The target is a C40 family peptidase from Paenibacillus: MIDTAISYLGTPYVYGSNRLEPSSFDCSDFTRWVYLYALGMDLPWDAKNQAAYVDALSKRKYRDISKARRGDLLFFTSFRGNRAADYAGLDASQKPISHMGIYLGDGKIIHSASKKTGGVRIDQIFEKHLQYRFILGGGILD

The starting minibinder: DKRSLRRRLERLRKRNRKAFKRFLKALKAASKKDPKAKEEIIEYYKESLKKYRKEMREVLKKLRQ

Structure prediction before any mutation:
């Protein structure tokens, strides 16, 4: 599964991309394609519903990112800025799921990032804003 | 031949999407005071999901040939 995800490094980001044609991905289409192709698992059609899937079905779900294991799905709220203060005082309705990716271990995530950041890439979660945006993670391979 | 396999794949994915929507609706409608009802809904969906995953793997295996 992880090797399949790595094979898509550099694939362009397109919002609402077609999962049957892996020439471009948004964040949820990337995870759907990786799981479908590698494992035959058809994850829900968007990041919000994949988060609902993990929340309902995962035996190992968490809100503390330190519990993340290689292969887990990680879910994040919308970008609001690069500082912890930009996310302070927000309630749950102000933190919708808007982004996701696959945890690689060692603080690294593989994800189809924004068009500006070059599509499928590996990023450090704790370098910038992703660390402040984390909402939910979990494994679904069980 | 591959066109018919892709059509079958689409039908399986649509069926699974509908099943997941029904599952979420059932979970939402379940009483917060009845955790046993929620557990039964989850187990039912898990069993149905096993069937869809088996069929999906078969179709994907044939598409790779």
């Amino acid at each position: 599964m992880i090797d399949t995800a790595i094979s898509y490094l550099g694939t362009p980001y397109v919002y609402g991309s077609n999962r049957l044609e892996p020439s471009s991905f948004d964040c949820s289409d990337f995870t759907r394609w990786v799981y479908l192709y590698a494992l035959g698992m058809d994850l829900p059609w968007d990041a919000k519903n994949q988060a609902a899937y993990v929340d309902a079905l995962s035996k190992r779900k968490y809100r503390d990112i330190s519990k993340a294991r290689r292969g887990d799905l990680l879910f994040f709220t919308s970008f609001r800025g690069n500082r912890a203060a930009d996310y302070a005082g927000l309630d749950a309705s102000q933190k919708p799921i808007s982004h996701m990716g696959i945890y690689l271990g060692d603080g690294k995530i593989i994800h189809s990032a924004s068009k500006k950041t070059g599509g499928v890439r590996i990023d450090q979660i704790f370098e910038k804003h992703l660390q402040y945006r984390f909402i939910l993670g979990g494994g679904i391979l069980d | 031949d591959k066109r018919s396999l892709r059509r079958r794949l689409e039908r399986l994915r649509k069926r699974n999407r509908k099943a997941f929507k029904r599952f979420l609706k059932a979970l939402k409608a379940a009483s917060k005071k009845d955790p046993k009802a929620k557990e039964e809904i989850i187990e039912y969906y898990k069993e149905s999901l096993k069937k869809y995953r088996k069929e999906m793997r078969e179709v994907l295996k044939k598409l790779r040939q």

All structures and outcomes here are computed predictions, untested by experiment.

How does binding shift, if at all, with F23H and L24I in the binder?

It is predicted to shift far downward, so the starting design remains the running best. On helix 1, F23 lies against target A56 and L57, and L24 against target A52. The variant has no reliable placement. Polar histidine may suit this nonpolar patch poorly, but either substitution could be responsible.

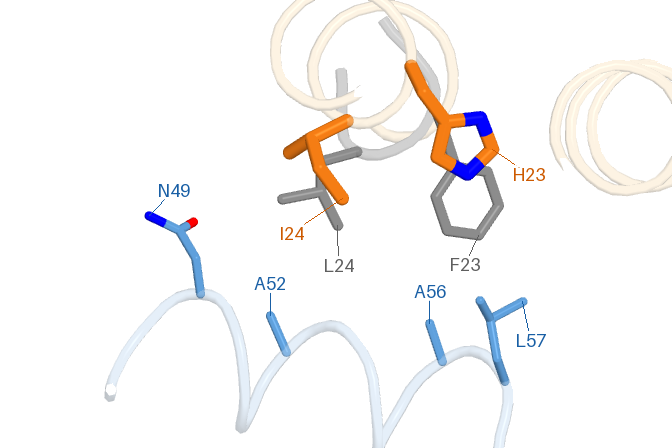
F23H and L24I near target A52, A56 and L57, with old side chains gray, new ones orange and target residues blue. Throughout, dashed lines are the polar contacts of just the one model drawn; a bond that most other predictions lack is treated as absent in the text.

Is the binder better or worse than the running best after M56L?

Neither: predicted binding is about the same, and the substitution is not kept. On helix 2, leucine preserves methionine's contact with target D42 and adds target L36, without evident benefit.

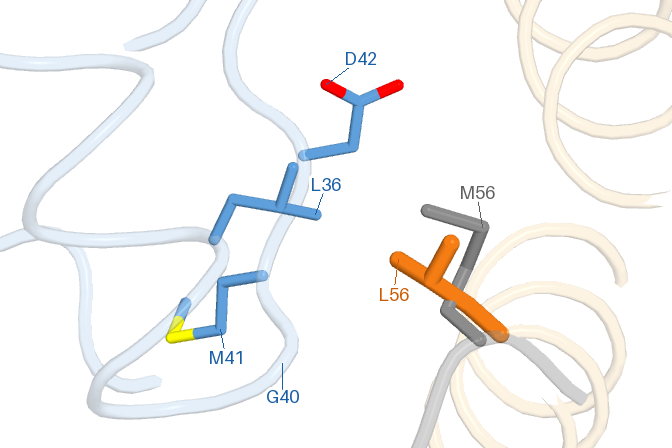
M56L beside target L36 and D42.

What is the expected effect of R17E, F23L, L49F and R53E?

They are expected to diminish binding greatly and are dropped. The original residues touch target W45, A56 and L57 from helix 1, and target Y53 and M41 from helix 2. With two charges reversed and two nonpolar side chains reshaped, no dependable bound structure emerges to show which matters most.

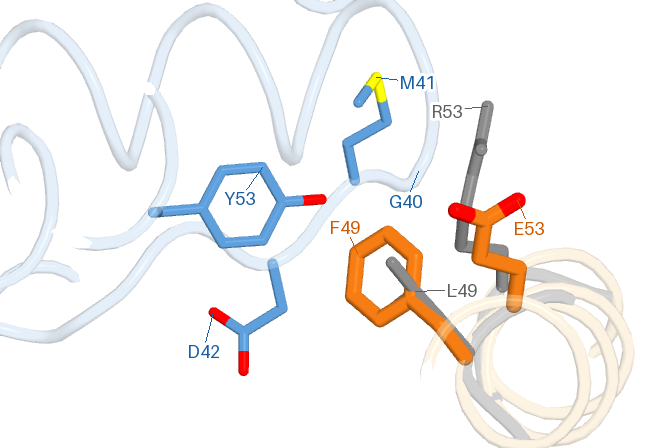
R53E and L49F, laid onto the earlier design's pose, near target M41 and Y53.

Which way, if any, does binding move with E39R and M56F?

It moves upward in the prediction, making this the running best. F56 keeps the contact with target D42 and also covers target L36 and G40, while binder N16 gains a hydrogen bond to D42. Binder position 39 has no lasting target contact before or after, so the broad ring is the likelier cause, though neither substitution is tested alone.

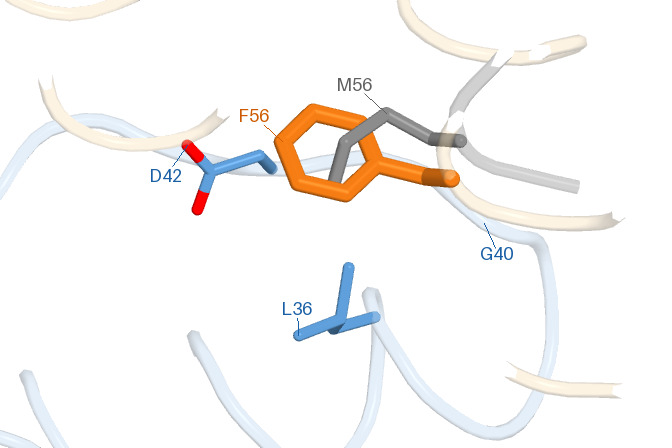
M56F with target L36, G40 and D42.

Does F20L make a better or worse binder than the running best?

It is predicted to bind far worse, so F20 stays. This helix 1 ring nestles among target P44, W45, N49, A52 and Y53. With leucine, the binder cannot be placed with confidence, suggesting that a smaller, nonaromatic side chain fills the site poorly.

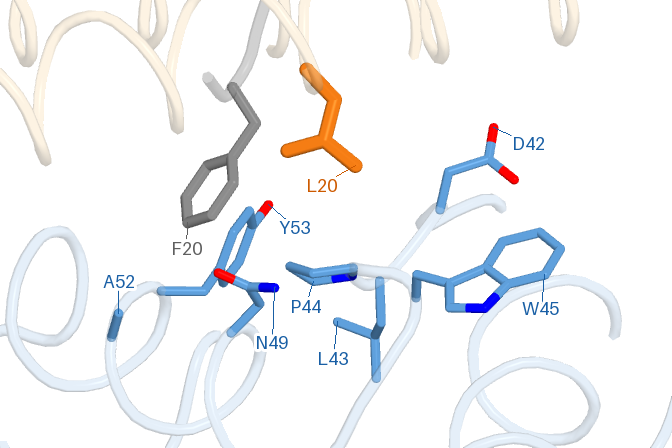
F20L among target P44, W45, N49, A52 and Y53.

What is R17D expected to do to binding?

It is expected to enhance binding and joins the running best. On helix 1, arginine rests against target W45. Aspartate keeps that contact and forms a salt bridge with target R32, which binder R13 now also touches. The new charge pairing apparently outweighs repulsion from nearby target D42.

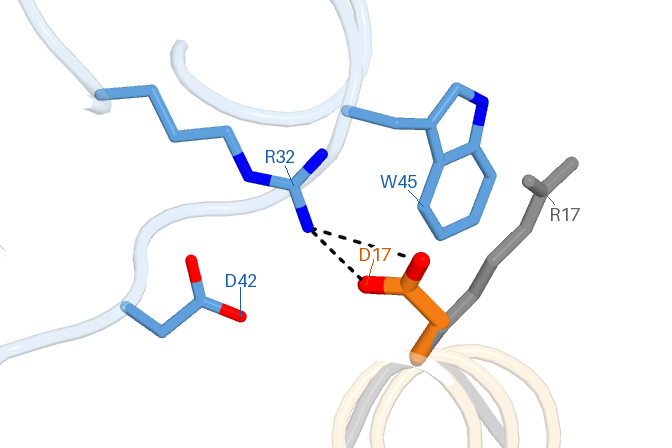
R17D with target R32, D42 and W45.

How does binding shift, if at all, with R13M?

The predicted shift is steeply downward, and the running best stands. On helix 1, R13 lies against target L20, R32 and D42 and forms a salt bridge with D42. Methionine keeps only the packing against D42, and binder N16 loses its hydrogen bond to that residue's backbone. New hydrogen bonds from binder Y52 and R53 apparently fail to compensate.

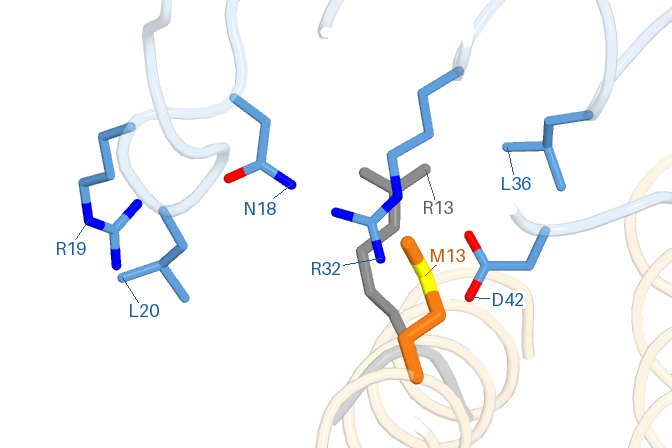
R13M near target L20, R32 and D42.

Is the binder better or worse after D17L, K46L, R57K and L60G?

It is predicted to bind far worse, and none is kept. Its placement is uncertain, but leucine cannot reproduce D17's salt bridge to target R32. Glycine removes the side chain covering target L36 and Y37 and may loosen helix 2. These are plausible causes, though neither is isolated.

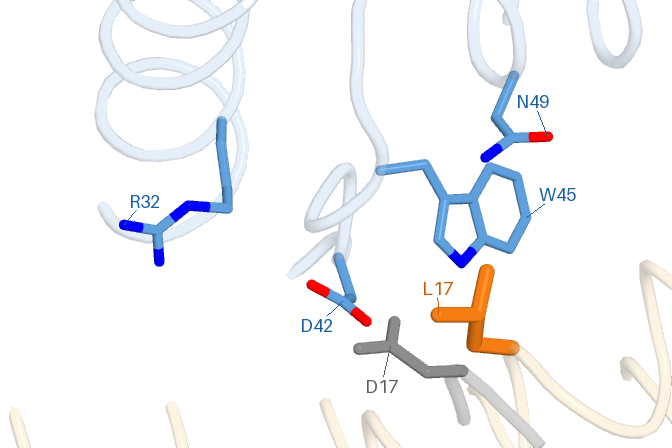
D17L near target R32, D42 and W45.

What effect is expected from R13M, F20W, K21I and K46R?

They are expected to enhance binding, and all four enter the running best. W20 occupies phenylalanine's site and adds a hydrogen bond to target N49, which tryptophan's ring NH can supply. I21 touches target W45, as lysine does. Where K46 only grazes target L57, R46 hydrogen-bonds to its backbone, despite the like charge of target K59. M13 gives up the salt bridge but lies against target R32, L36 and D42. Since R13M alone does badly, its companions presumably offset the loss or change how methionine sits.

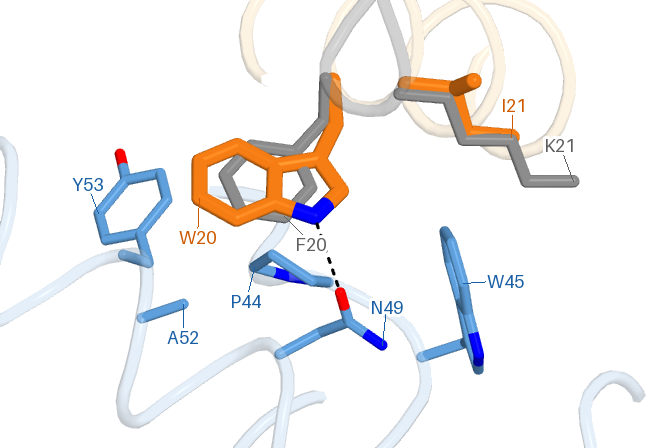
F20W and K21I with target P44, W45, N49 and Y53.

Does binding shift with L24R and K50R?

It is not predicted to shift appreciably, so neither is kept. L24 by now only brushes target N49, and arginine hydrogen-bonds to it, while binder position 50 makes no consistent contact either way. The new bond may merely replace one to water.

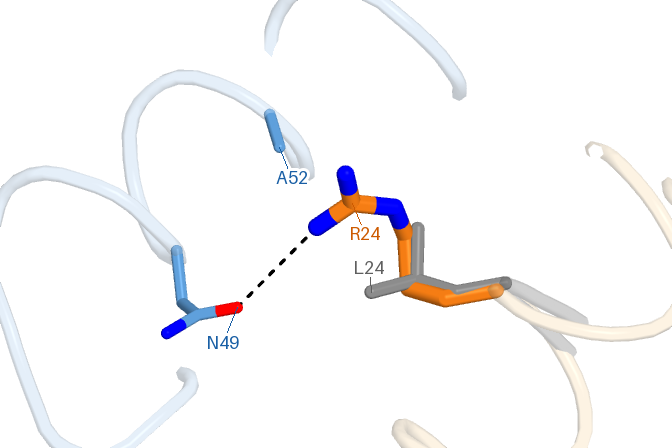
L24R beside target N49 and A52.

Do L9N, R46L, R53Q and F56L make a better or worse binder?

It is predicted to bind worse, leaving the running best unchanged. Replacing the arginines removes hydrogen bonds to the target backbone at L57 and L39, although Q53 finds another at D42. L56 touches target L36 but loses G40 and D42, and N9 loses a faint contact with L36. The helix 2 losses plausibly outweigh the gains.

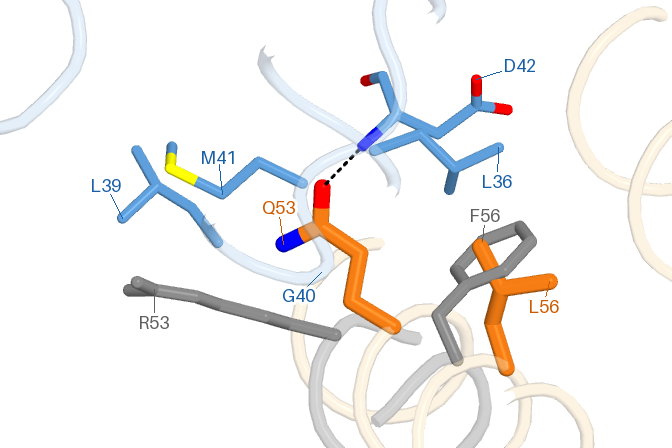
R53Q and F56L near target L36, L39, G40 and D42.

What is the expected effect of M13K, R57H, L60F and R64L?

They are expected to diminish binding sharply and are discarded. K13 forms a salt bridge with target D42 but puts positive charge beside target R32, whose bridge to binder D17 disappears. H57 and L64 lose the arginines' hydrogen bonds to the target backbone at L39 and Y37. F60 adds contact with target G40, seemingly too little in return.

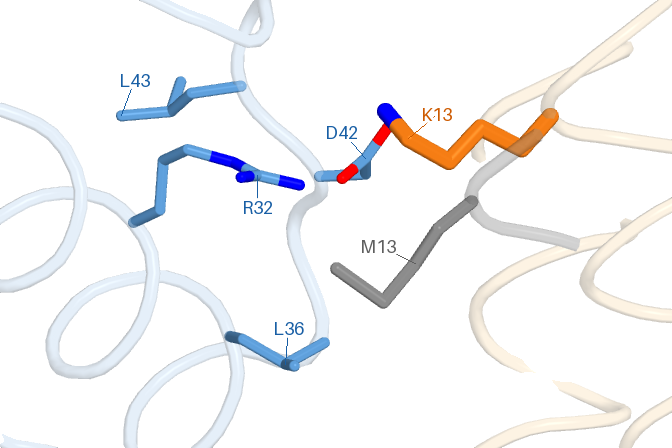
M13K with target R32, L36 and D42.

How does binding move, if at all, with F23Y and L49F?

It moves far downward in the prediction, and neither is kept. Y23 only skims target A56 and L57, where F23 sits snugly. F49 retains target Y53 and reaches L57, while binder Y45 loses its hold on L57. The added hydroxyl and bulk may disturb an already close fit.

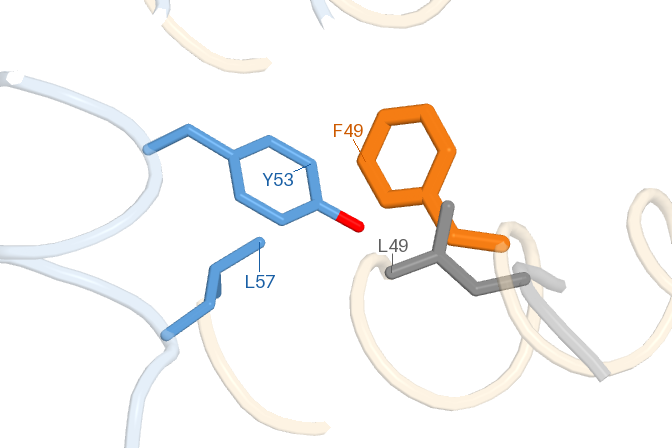
L49F beside target Y53 and L57.

Is the design with L9Y and D17Q better or worse than the running best?

It is predicted to bind far worse and is set aside. Y9 reaches target R19, L20 and L36, and Q17 hydrogen-bonds to target D42 and the backbone of L43 and W45. However, the salt bridge to target R32 is gone, and binder M13 moves off target L36 and D42. Those losses may matter more than the added contacts.

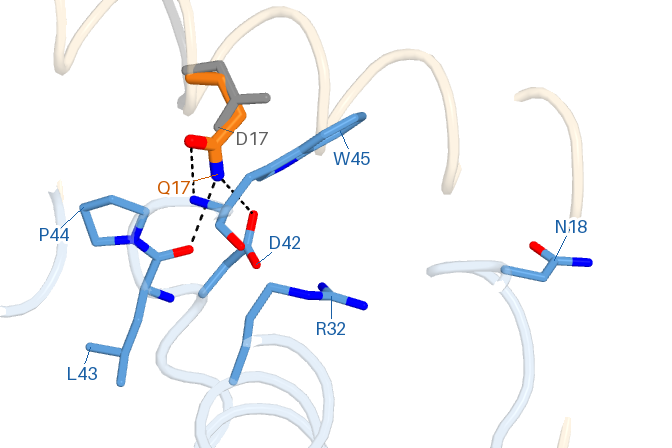
D17Q near target R32, D42, L43 and W45.

What are L9E and L24F expected to do to binding?

They are expected to weaken it greatly, so both leucines stay. In place of glancing contacts, E9 hydrogen-bonds to target Y37 and F24 meets target P44, N49 and A52. Meanwhile, binder M13 loses target R32 and D42, and binder D17 loses target W45, suggesting that helix 1 settles less favorably.

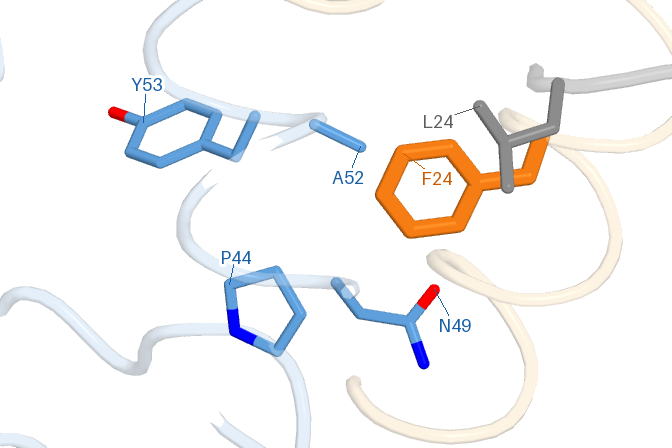
L24F with target P44, N49 and A52.

How does binding shift, if at all, with M13V?

It is predicted to shift downward, so M13 stays. Methionine spans target R32, L36 and D42, whereas valine scarcely reaches R32 and D42. Its branched side chain is probably too short, and is also less suited to a helix.

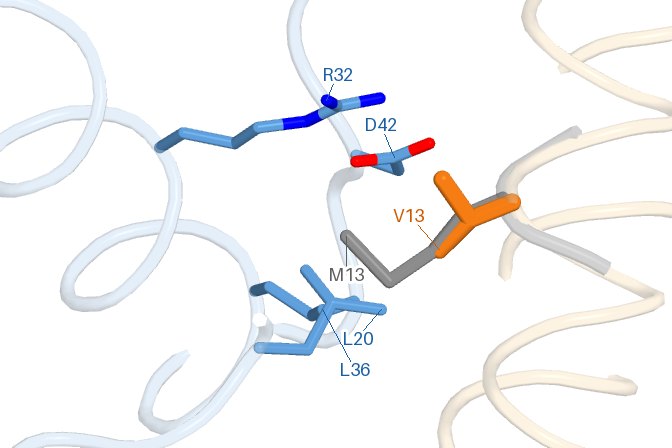
M13V near target R32, L36 and D42.

The best design overall carries R13M, R17D, F20W, K21I, E39R, K46R and M56F, and is predicted to bind far better than the start, with a confidently modelled interface: DKRSLRRRLERLMKRNDKAWIRFLKALKAASKKDPKAKREIIEYYRESLKKYRKEFREVLKKLRQ

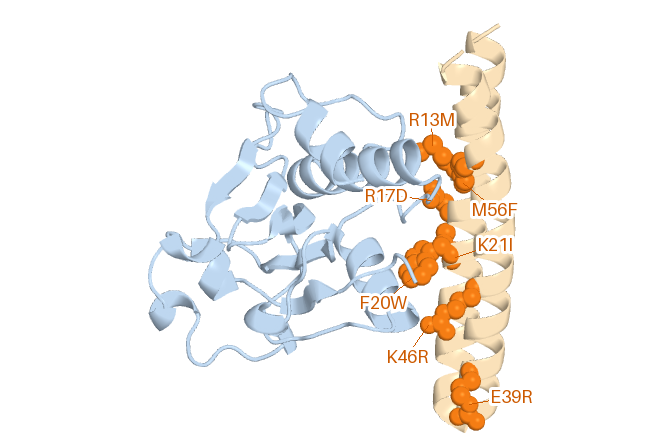
The final complex, with the target pale blue, the binder pale orange and side chains that differ from the start as orange spheres.

On helix 1, the predictions favor a large aromatic at position 20, among target P44, W45, N49, A52 and Y53, and aspartate at 17 to pair with target R32. Position 13 appears to need reach, from arginine or methionine, though methionine succeeds only alongside other substitutions. I21 covers target W45, and F23 covers target A56 and L57.

On helix 2, the favored design sets Y45, L49, F56 and L60 against largely nonpolar target surface around L57, Y53, L36 and Y37. Arginines at 46, 53, 57 and 64 hydrogen-bond to the target backbone, although their value is inferred only from combined substitutions.

The predictions argue against leucine at 20 and valine at 13 and, less directly, against replacing F23 or losing the salt bridge from D17. Extra contacts from positions 9 and 24 bring no predicted gain in these designs, and they accompany large losses when established contacts are displaced.